# Side-chain replacements in a nanobody against a Serratia fimbrial protein

The target was a fimbrial protein from Serratia.

Target sequence: MYFNRPFVGQLVIPETKILNIYMSKTKGSFSAVPISYVTFHGMITVPQSCSINAGQVINIDLGDMRSDTIATKGAMPSGKVKDVNVTLDCSNIAAGTKVLLSVNGQAAAGDNTALATNNKDIGIRLTDGQGATISPNSGRLPVTMDYSGTHQLGSSLMKVAPINVTGSMPIPGPFKAVAIINAELQ

Starting nanobody, numbered sequentially along the chain: DVQLVESGGGLVQPGGSLRLSCAASGRTVSNYSMGWFRQAPGKEREFVVAILSSGDTLDAVSLEGRFTISRDNAKNTVYLQINSLRPEDTAVYYCASSGGSFIYNPFQPGGYAYWGQGTLVTVSS

A model of the two together, with the target as the first chain:
């Protein structure tokens, strides 16, 4: 029996994370309070189900950065790329099923290939392990699946970094972003 | 049938606060994702806040935390608290509800199946 699976609304795994992002104003002046996070959500539907990162919030602390290291459009401060290991633990997924992740959130006004933050000049660049951009809402990240056990386990590497999206030097202060991660079965 | 009815809009001064209500019938609000969107004249409908069926909340980062969603399950009603109102907050505000208990993309209007008629908020000096 063949089943055509619609993409929309089939699989959601609830996970909520806020990316922890700091912003330092100048050399020797730091905001020591980590008040920014990026949130990733997932959904689960029956009879097939996946848990993304064991249902845990994925918190990404980018650490403090100087405004002058992220001052021009496309600038990305060195040492601020964070690896995010996205893991799936699925049940009732047929062997050979292709799994893709999407990251859904608000796109930055100055660059719709980056996530928006509350700082208009700063976006969040998402990439795969090869450096290819994963645009919010439209980009897809393949999941490497292992069907050998009683559960179908998946993994994928996503990289996260701050990027200047306007060409203006960012006003100092904390910033945050939020997004959700969905798993799509093909 | 599912109906969402917004209320509480009106004329307010800059710096003021306003609380909008969305009374739902035909479903229990705590079992679904509920969202608030707004549409200013000549602009597309934009995301403001959402509360997921899990109870987790999402807010538009550009609104600087001035917008808070909550729900009252006994009244089957969702609220939008708007603080520090600015002239650019002038818009028609819409309540929305997901089709099922889960929502694929709560940040976009296409993620929601049911909509209220909207309530007008005007912020003028």
């Amino acid at each position: 029996m063949y089943f055509n699976r619609p993409f929309v609304g089939q699989l959601v795994i609830p996970e909520t994370k806020i990316l922890n992002i700091y912003m330092s104003k100048t050399k020797g002046s730091f905001s020591a309070v980590p008040i920014s996070y990026v949130t990733f959500h997932g959904m689960i539907t029956v009879p097939q189900s996946c848990s993304i990162n064991a249902g845990q919030v994925i918190n990404i602390d980018l650490g403090d950065m100087r405004s002058d290291t992220i001052a021009t459009k496309g600038a990305m401060p060195s040492g601020k790329v964070k690896d995010v290991n996205v893991t799936l633990d699925c049940s009732n997924i047929a062997a050979g099923t292709k799994v893709l992740l999407s990251v859904n959130g608000q796109a930055a006004a100055g660059d719709n290939t980056a996530l928006a933050t509350n700082n208009k000049d700063i976006g969040i660049r998402l990439t795969d392990g090869q450096g290819a951009t994963i645009s919010p809402n439209s980009g897809r990240l393949p999941v490497t699946m292992d069907y050998s056990g009683t559960h179908q386990l998946g993994s994928s590497l996503m990289k996260v970094a701050p990027i200047n999206v306007t060409g203006s030097m960012p006003i100092p202060g904390p910033f945050k972003a939020v997004a959700i991660i969905n798993a799509e079965l093909q | 049938d599912v109906q969402l009815v917004e209320s509480g809009g009106g004329l307010v001064q800059p710096g003021g606060s306003l609380r909008l209500s969305c009374a739902a019938s035909g479903r229990t609000v705590s079992n679904y994702s509920m969202g608030w969107f707004r549409q200013a004249p000549g602009k597309e409908r934009e995301f403001v806040v959402a509360i997921l069926s899990s109870g987790d909340t999402l807010d538009a980062v550009s609104l600087e935390g001035r917008f808070t969603i909550s729900r009252d399950n006994a009244k089957n009603t969702v609220y939008l608290q708007i603080n520090s109102l600015r002239p650019e907050d002038t818009a028609v505000y819409y309540c929305a509800s997901s089709g099922g208990s889960f929502i694929y993309n709560p940040f976009q209007p296409g993620g929601y199946a049911y909509w209220g008629q909207g309530t007008l908020v005007t912020v003028s000096s």

All structures and binding effects described here were computed, and none should be taken as an experimental finding.

## 1. p.Ile103Leu

The replacement p.Ile103Leu left the binder's predicted hold on the target about as it was. In CDR3, Ile103 had only grazed target Met43, and leucine made no lasting contact, so little seemed to be at stake between these similarly sized side chains. The starting design remained the template, the best design so far on which each variant was built.

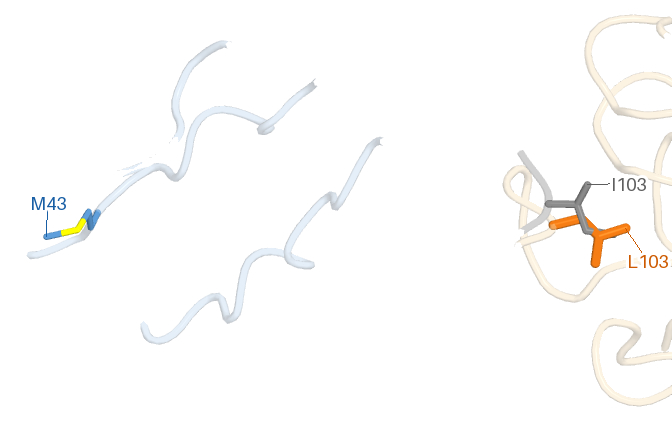
The p.Ile103Leu site, with the old side chain in gray, the new one in orange and target Met43 in blue. The close-ups each come from a single predicted structure, whose polar contacts are dashed; the text goes by what most predictions agree on, which may be fewer bonds.

## 2. p.Pro106Ser

Variant p.Pro106Ser showed a large loss in predicted affinity. The CDR3 proline had rested against target Ile180, and with serine the binder could not be placed reliably. A small polar residue probably supplied neither the nonpolar surface nor the rigidity of the ring. Proline stayed.

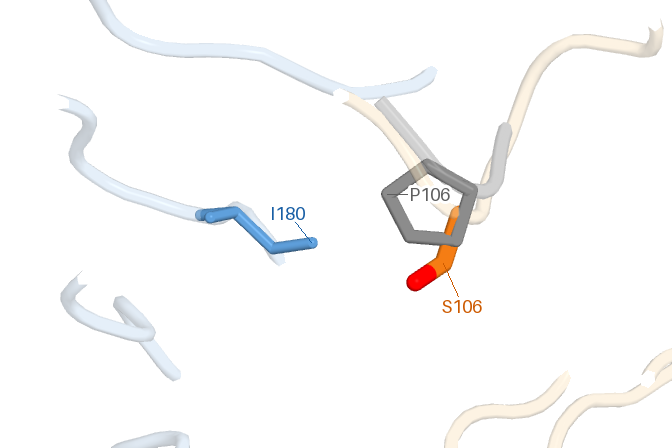
The p.Pro106Ser site beside target Ile180.

## 3. p.Ile103Val, p.Tyr104Ile and p.Phe107Asn

For modelled binding, p.Ile103Val, p.Tyr104Ile and p.Phe107Asn together were highly detrimental. Binder Tyr104 had hydrogen-bonded to target Ser102, Asn182 and Glu184, while binder Phe107 had covered target Asn104 to Gln106 and Val178 to Ile180. The variant gave no dependable complex and was dropped. Losing both aromatic rings was a plausible cause, although no single replacement could be blamed.

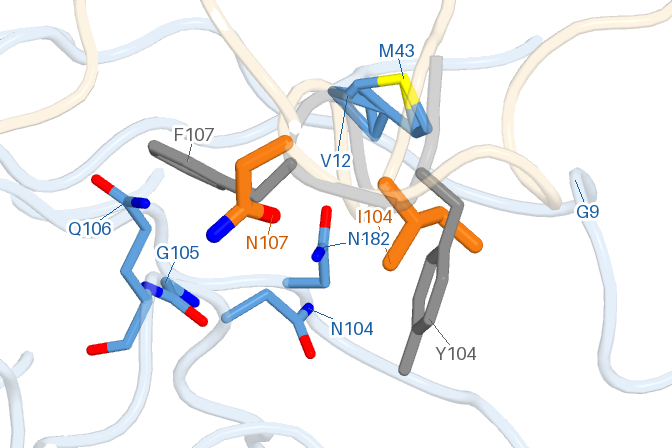
Replacements p.Tyr104Ile and p.Phe107Asn laid onto the template's pose, near target Met43, Asn104, Gln106 and Asn182.

## 4. p.Ser54Arg

With p.Ser54Arg, the predicted hold was tighter than the template's. Ser54 in CDR2 had lacked a stable partner, whereas the longer arginine reached target Val12. Binder Tyr104 also gained a backbone hydrogen bond to target Asn104. Added reach or positive charge may have helped, and this variant became the template.

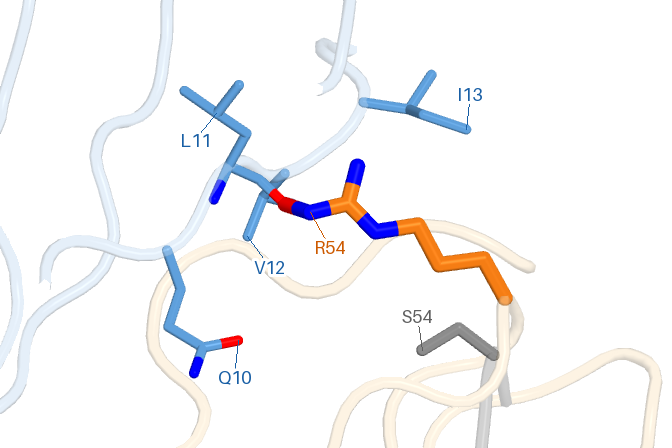
The p.Ser54Arg site with target Gln10, Leu11, Val12 and Ile13.

## 5. p.Asn105Asp

Assessed against the target, p.Asn105Asp lost predicted affinity. The CDR3 aspartate still lay against target Asn104 but lacked asparagine's hydrogen bond to target Asn137. The binder shifted, its Asp59 forming a salt bridge with target Lys176 and its Tyr104 losing hydrogen bonds to target Asn104 and Arg140. A negative charge may have been costly to bury here, and the template was kept.

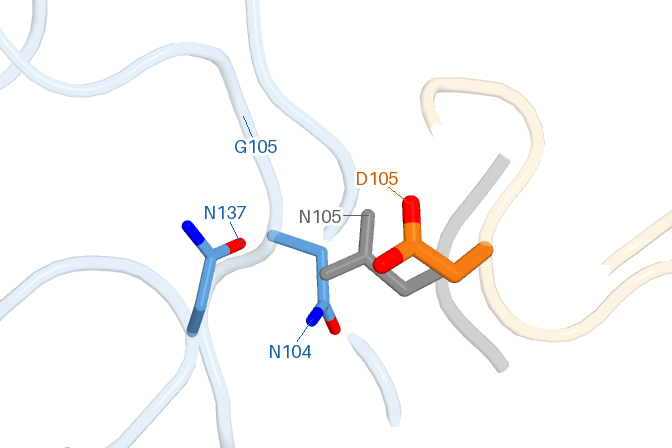
The p.Asn105Asp site with target Asn104, Gly105 and Asn137.

## 6. p.Phe102Leu, p.Tyr104Gln and p.Pro106Ile

Combining p.Phe102Leu, p.Tyr104Gln and p.Pro106Ile was detrimental to predicted binding. Binder Leu102 met target Met43 and Thr45, where phenylalanine had made no lasting contact. Binder Ile106 still touched target Ile180 and added a backbone hydrogen bond to target Asn104. Binder Gln104, however, kept none of tyrosine's hydrogen bonds.

Nearby, binder Gln108 gained hydrogen bonds to target Asn104 and Gly105, while binder Asn105 lost its contacts and Phe107 left target Ala179. The losses apparently outweighed the gains, but the individual effects could not be separated. The template was unchanged.

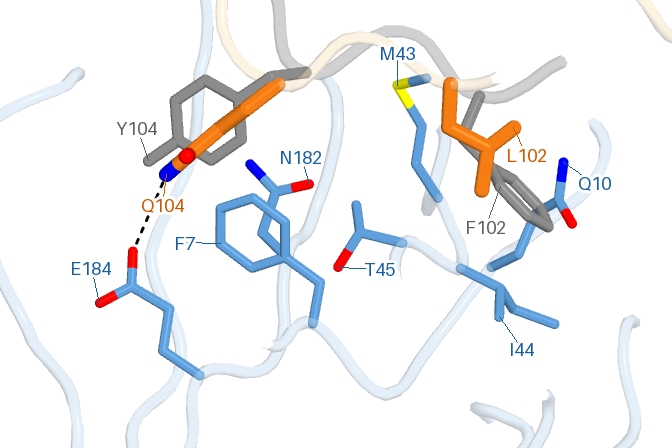
Replacements p.Tyr104Gln and p.Phe102Leu with target Met43, Thr45, Asn182 and Glu184.

## 7. p.Phe107Thr

The replacement p.Phe107Thr left the computed hold far looser. The CDR3 ring had spanned target Asn104, Gly105, Val178, Ala179 and Ile180, and no trustworthy arrangement emerged without it. Threonine was probably too short to cover this partly nonpolar patch, and phenylalanine was retained.

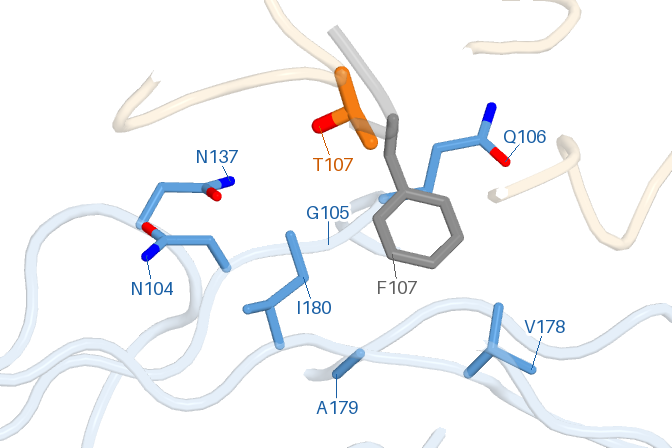
The p.Phe107Thr site with target Asn104, Gly105, Val178 and Ile180.

## 8. p.Phe102Glu

Variant p.Phe102Glu showed essentially no change in predicted affinity. Unlike phenylalanine, the CDR3 glutamate settled against target Met43 and Thr45, but the binder moved and its Tyr104 lost the backbone hydrogen bond to target Asn104. These changes may have cancelled out or mattered little. The replacement was not adopted.

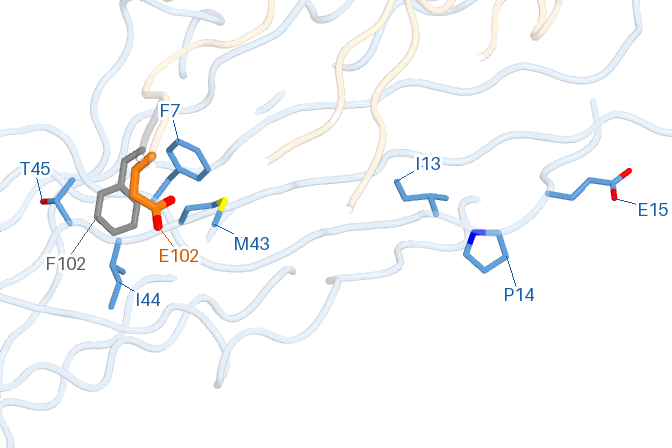
The p.Phe102Glu site with target Met43, Ile44 and Thr45.

## 9. p.Phe107Leu

For predicted binding, p.Phe107Leu was strongly detrimental. Leucine preserved the nonpolar character of the residue that had faced target Val178 and Ile180, yet the binder had no reliable placement. Hydrophobicity alone therefore seemed insufficient, suggesting a need for the broad, flat ring. The template kept Phe107.

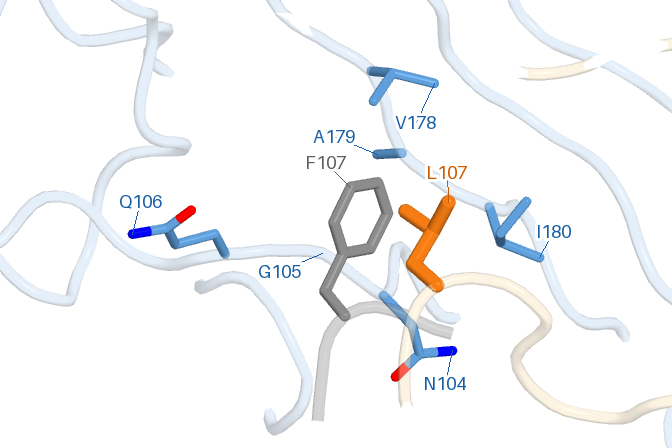
The p.Phe107Leu site with target Gly105, Gln106, Val178 and Ile180.

## 10. p.Asn105Thr

The replacement p.Asn105Thr tightened the modelled hold. Threonine stayed against target Asn104 and gave up the hydrogen bond to target Asn137. As the binder shifted, its Gln108 gained hydrogen bonds to target Asn104 and the Gly105 backbone, while its Tyr104 lost those to target Ser102, Asn104 and Arg140.

Aspartate had shed several of the same bonds with the opposite outcome, which suggested that a compact, uncharged side chain mattered more here than those bonds did. This variant became the template.

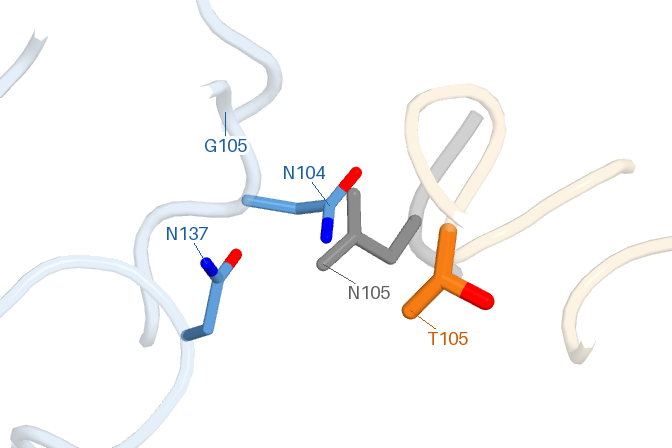
The p.Asn105Thr site with target Asn104, Gly105 and Asn137.

## 11. p.Asp59Ser, p.Tyr104Arg and p.Tyr112Phe

The variant carrying p.Asp59Ser, p.Tyr104Arg and p.Tyr112Phe gained predicted affinity. In CDR2, Ser59 only brushed target Gln106 and Val178, as aspartate had. In CDR3, Arg104 preserved the backbone hydrogen bond to target Asn182, and position 112 still had no stable partner. The binder shifted, but these contacts did not explain the gain. All three replacements entered the template, with none individually credited.

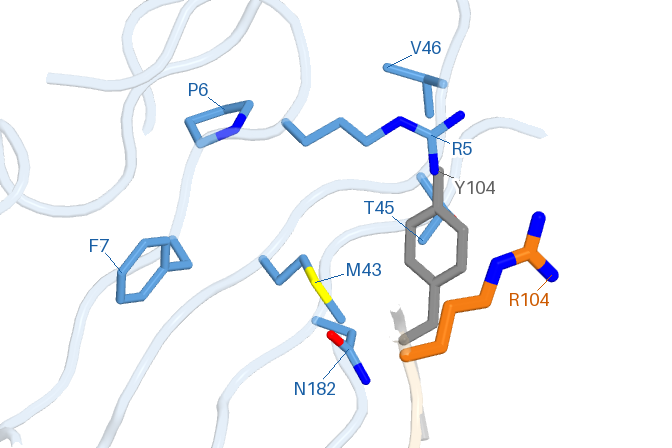
The p.Tyr104Arg site with target Phe7, Met43, Thr45 and Asn182.

## 12. p.Arg54Asp

For computed binding, p.Arg54Asp was severely detrimental. Arg54 no longer had a persistent contact in this template, and aspartate made none either, yet the binder adopted a different pose. Direct contacts offered no explanation, although a preference for positive charge would fit both this result and the earlier gain over serine. Arginine stayed.

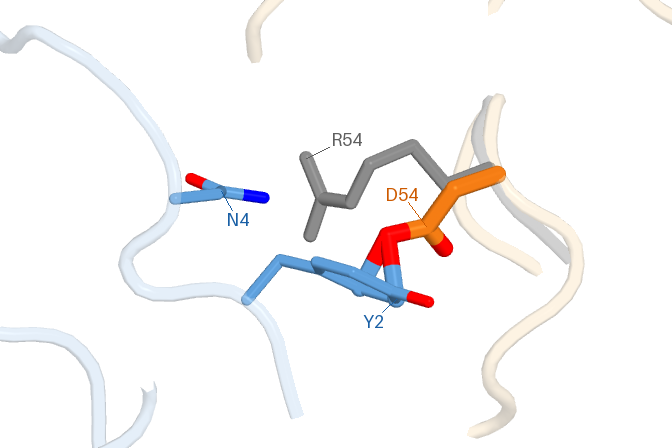
The p.Arg54Asp site near target Tyr2 and Asn4, with the old binder laid onto the new pose.

## 13. p.Phe102Leu

On its own, p.Phe102Leu left the expected hold much as it was. The binder shifted, and leucine touched target Thr45 where phenylalanine had lacked a regular partner. As with glutamate, an added contact from this position appeared to be worth little, and the template stood.

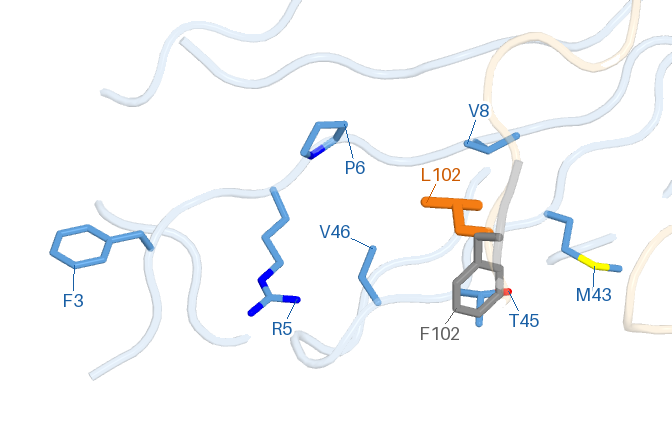
The p.Phe102Leu site with target Met43, Thr45 and Val46.

## 14. p.Phe107Ile

Variant p.Phe107Ile suffered a large loss in predicted affinity. Phenylalanine had lain across target Asn104, Gly105, Gln106, Val178 and Ile180, whereas isoleucine yielded no credible complex. Like leucine, this branched side chain presumably could not stand in for an aromatic face. The variant was set aside.

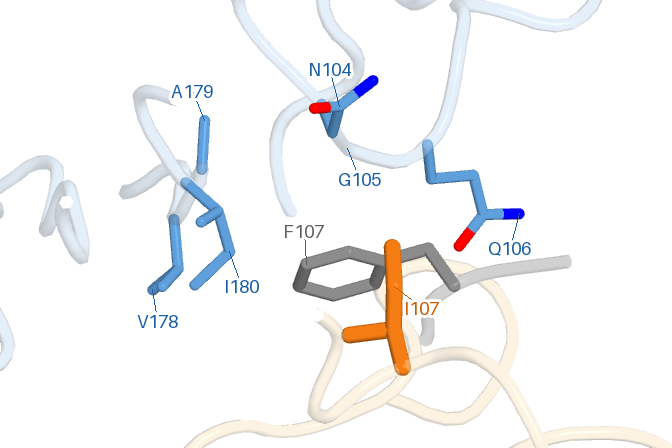
The p.Phe107Ile site with target Asn104, Gln106, Val178 and Ile180.

## 15. p.Ser59His

For modelled binding, p.Ser59His was neutral. Histidine, like serine, only skimmed target Gln106 and Val178, suggesting a peripheral position. The binder moved and its Arg104 gained a hydrogen bond to the backbone of target Phe7, without evident benefit. The template kept serine.

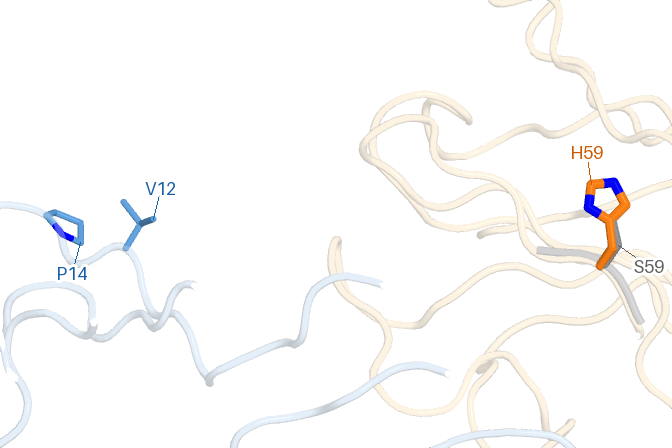
The p.Ser59His site with target Val12 and Pro14.

## 16. p.Ile103Phe

With p.Ile103Phe, the predicted hold was far looser than the template's. Neither residue engaged the target consistently, but the binder shifted and its Gln108 lost the hydrogen bond to target Asn104. Since leucine had been tolerated earlier, the bulkier ring may have disturbed how CDR3 sat. Isoleucine was retained.

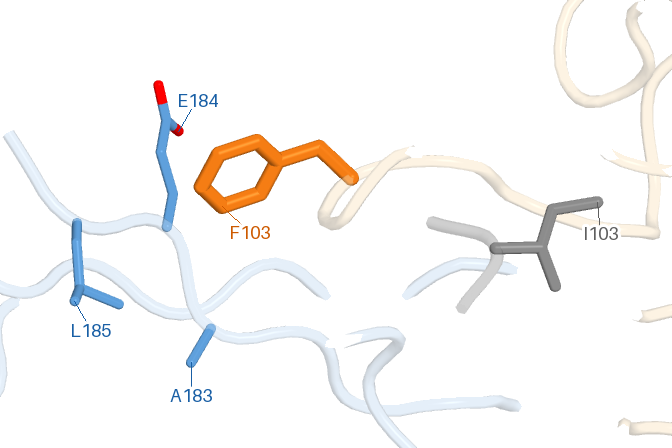
The p.Ile103Phe site near target Ala183, Glu184 and Leu185, with the old binder laid onto the new pose.

## 17. p.Gln108Phe

Variant p.Gln108Phe showed a large drop in computed affinity. The CDR3 glutamine had hydrogen-bonded to target Asn104 and the Gly105 backbone, while phenylalanine leaned on target Asn137 in a shifted complex. The ring's inability to replace those polar bonds probably accounted for the loss, and glutamine stayed.

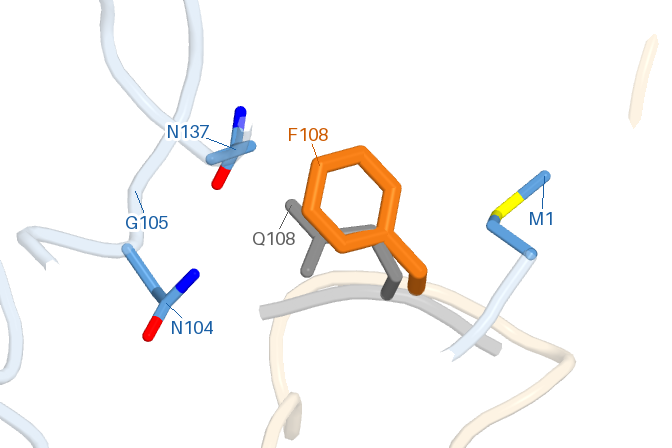
The p.Gln108Phe site with target Asn104, Gly105 and Asn137.

## The resulting design and what the predictions favored

The best design was variant 11, which carried p.Ser54Arg, p.Asp59Ser, p.Tyr104Arg, p.Asn105Thr and p.Tyr112Phe. Its predicted binding was far better than that of the starting nanobody, and its interface was modelled with confidence.

Final sequence: DVQLVESGGGLVQPGGSLRLSCAASGRTVSNYSMGWFRQAPGKEREFVVAILSRGDTLSAVSLEGRFTISRDNAKNTVYLQINSLRPEDTAVYYCASSGGSFIRTPFQPGGFAYWGQGTLVTVSS

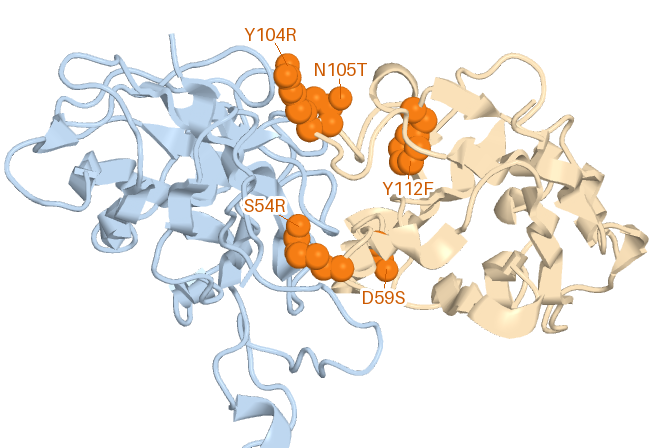
The whole final complex, with the target in pale blue, the binder in pale orange and side chains that differ from the start as orange spheres.

The predictions favored an interface carried by binder positions 104 to 108. At its center were an aromatic Phe107, over target Asn104 to Gln106, Val178 and Ile180, and a nonpolar Pro106 against target Ile180. A small, neutral Thr105 and a hydrogen-bonding Gln108 on the binder both met target Asn104. Binder position 104 held target Asn182 through a backbone hydrogen bond with either tyrosine or arginine.

Outside CDR3, arginine was preferred at binder position 54. Binder Leu58 touched target Ile180, and framework Val61 met target Gln106 and Ala116 to Asn118, although neither was varied. Binder positions 59 and 102 tolerated the single replacements tried.

The predictions argued against removing the ring at binder position 107, placing serine at 106, introducing aspartate at 54 or 105, and putting phenylalanine at 103 or 108.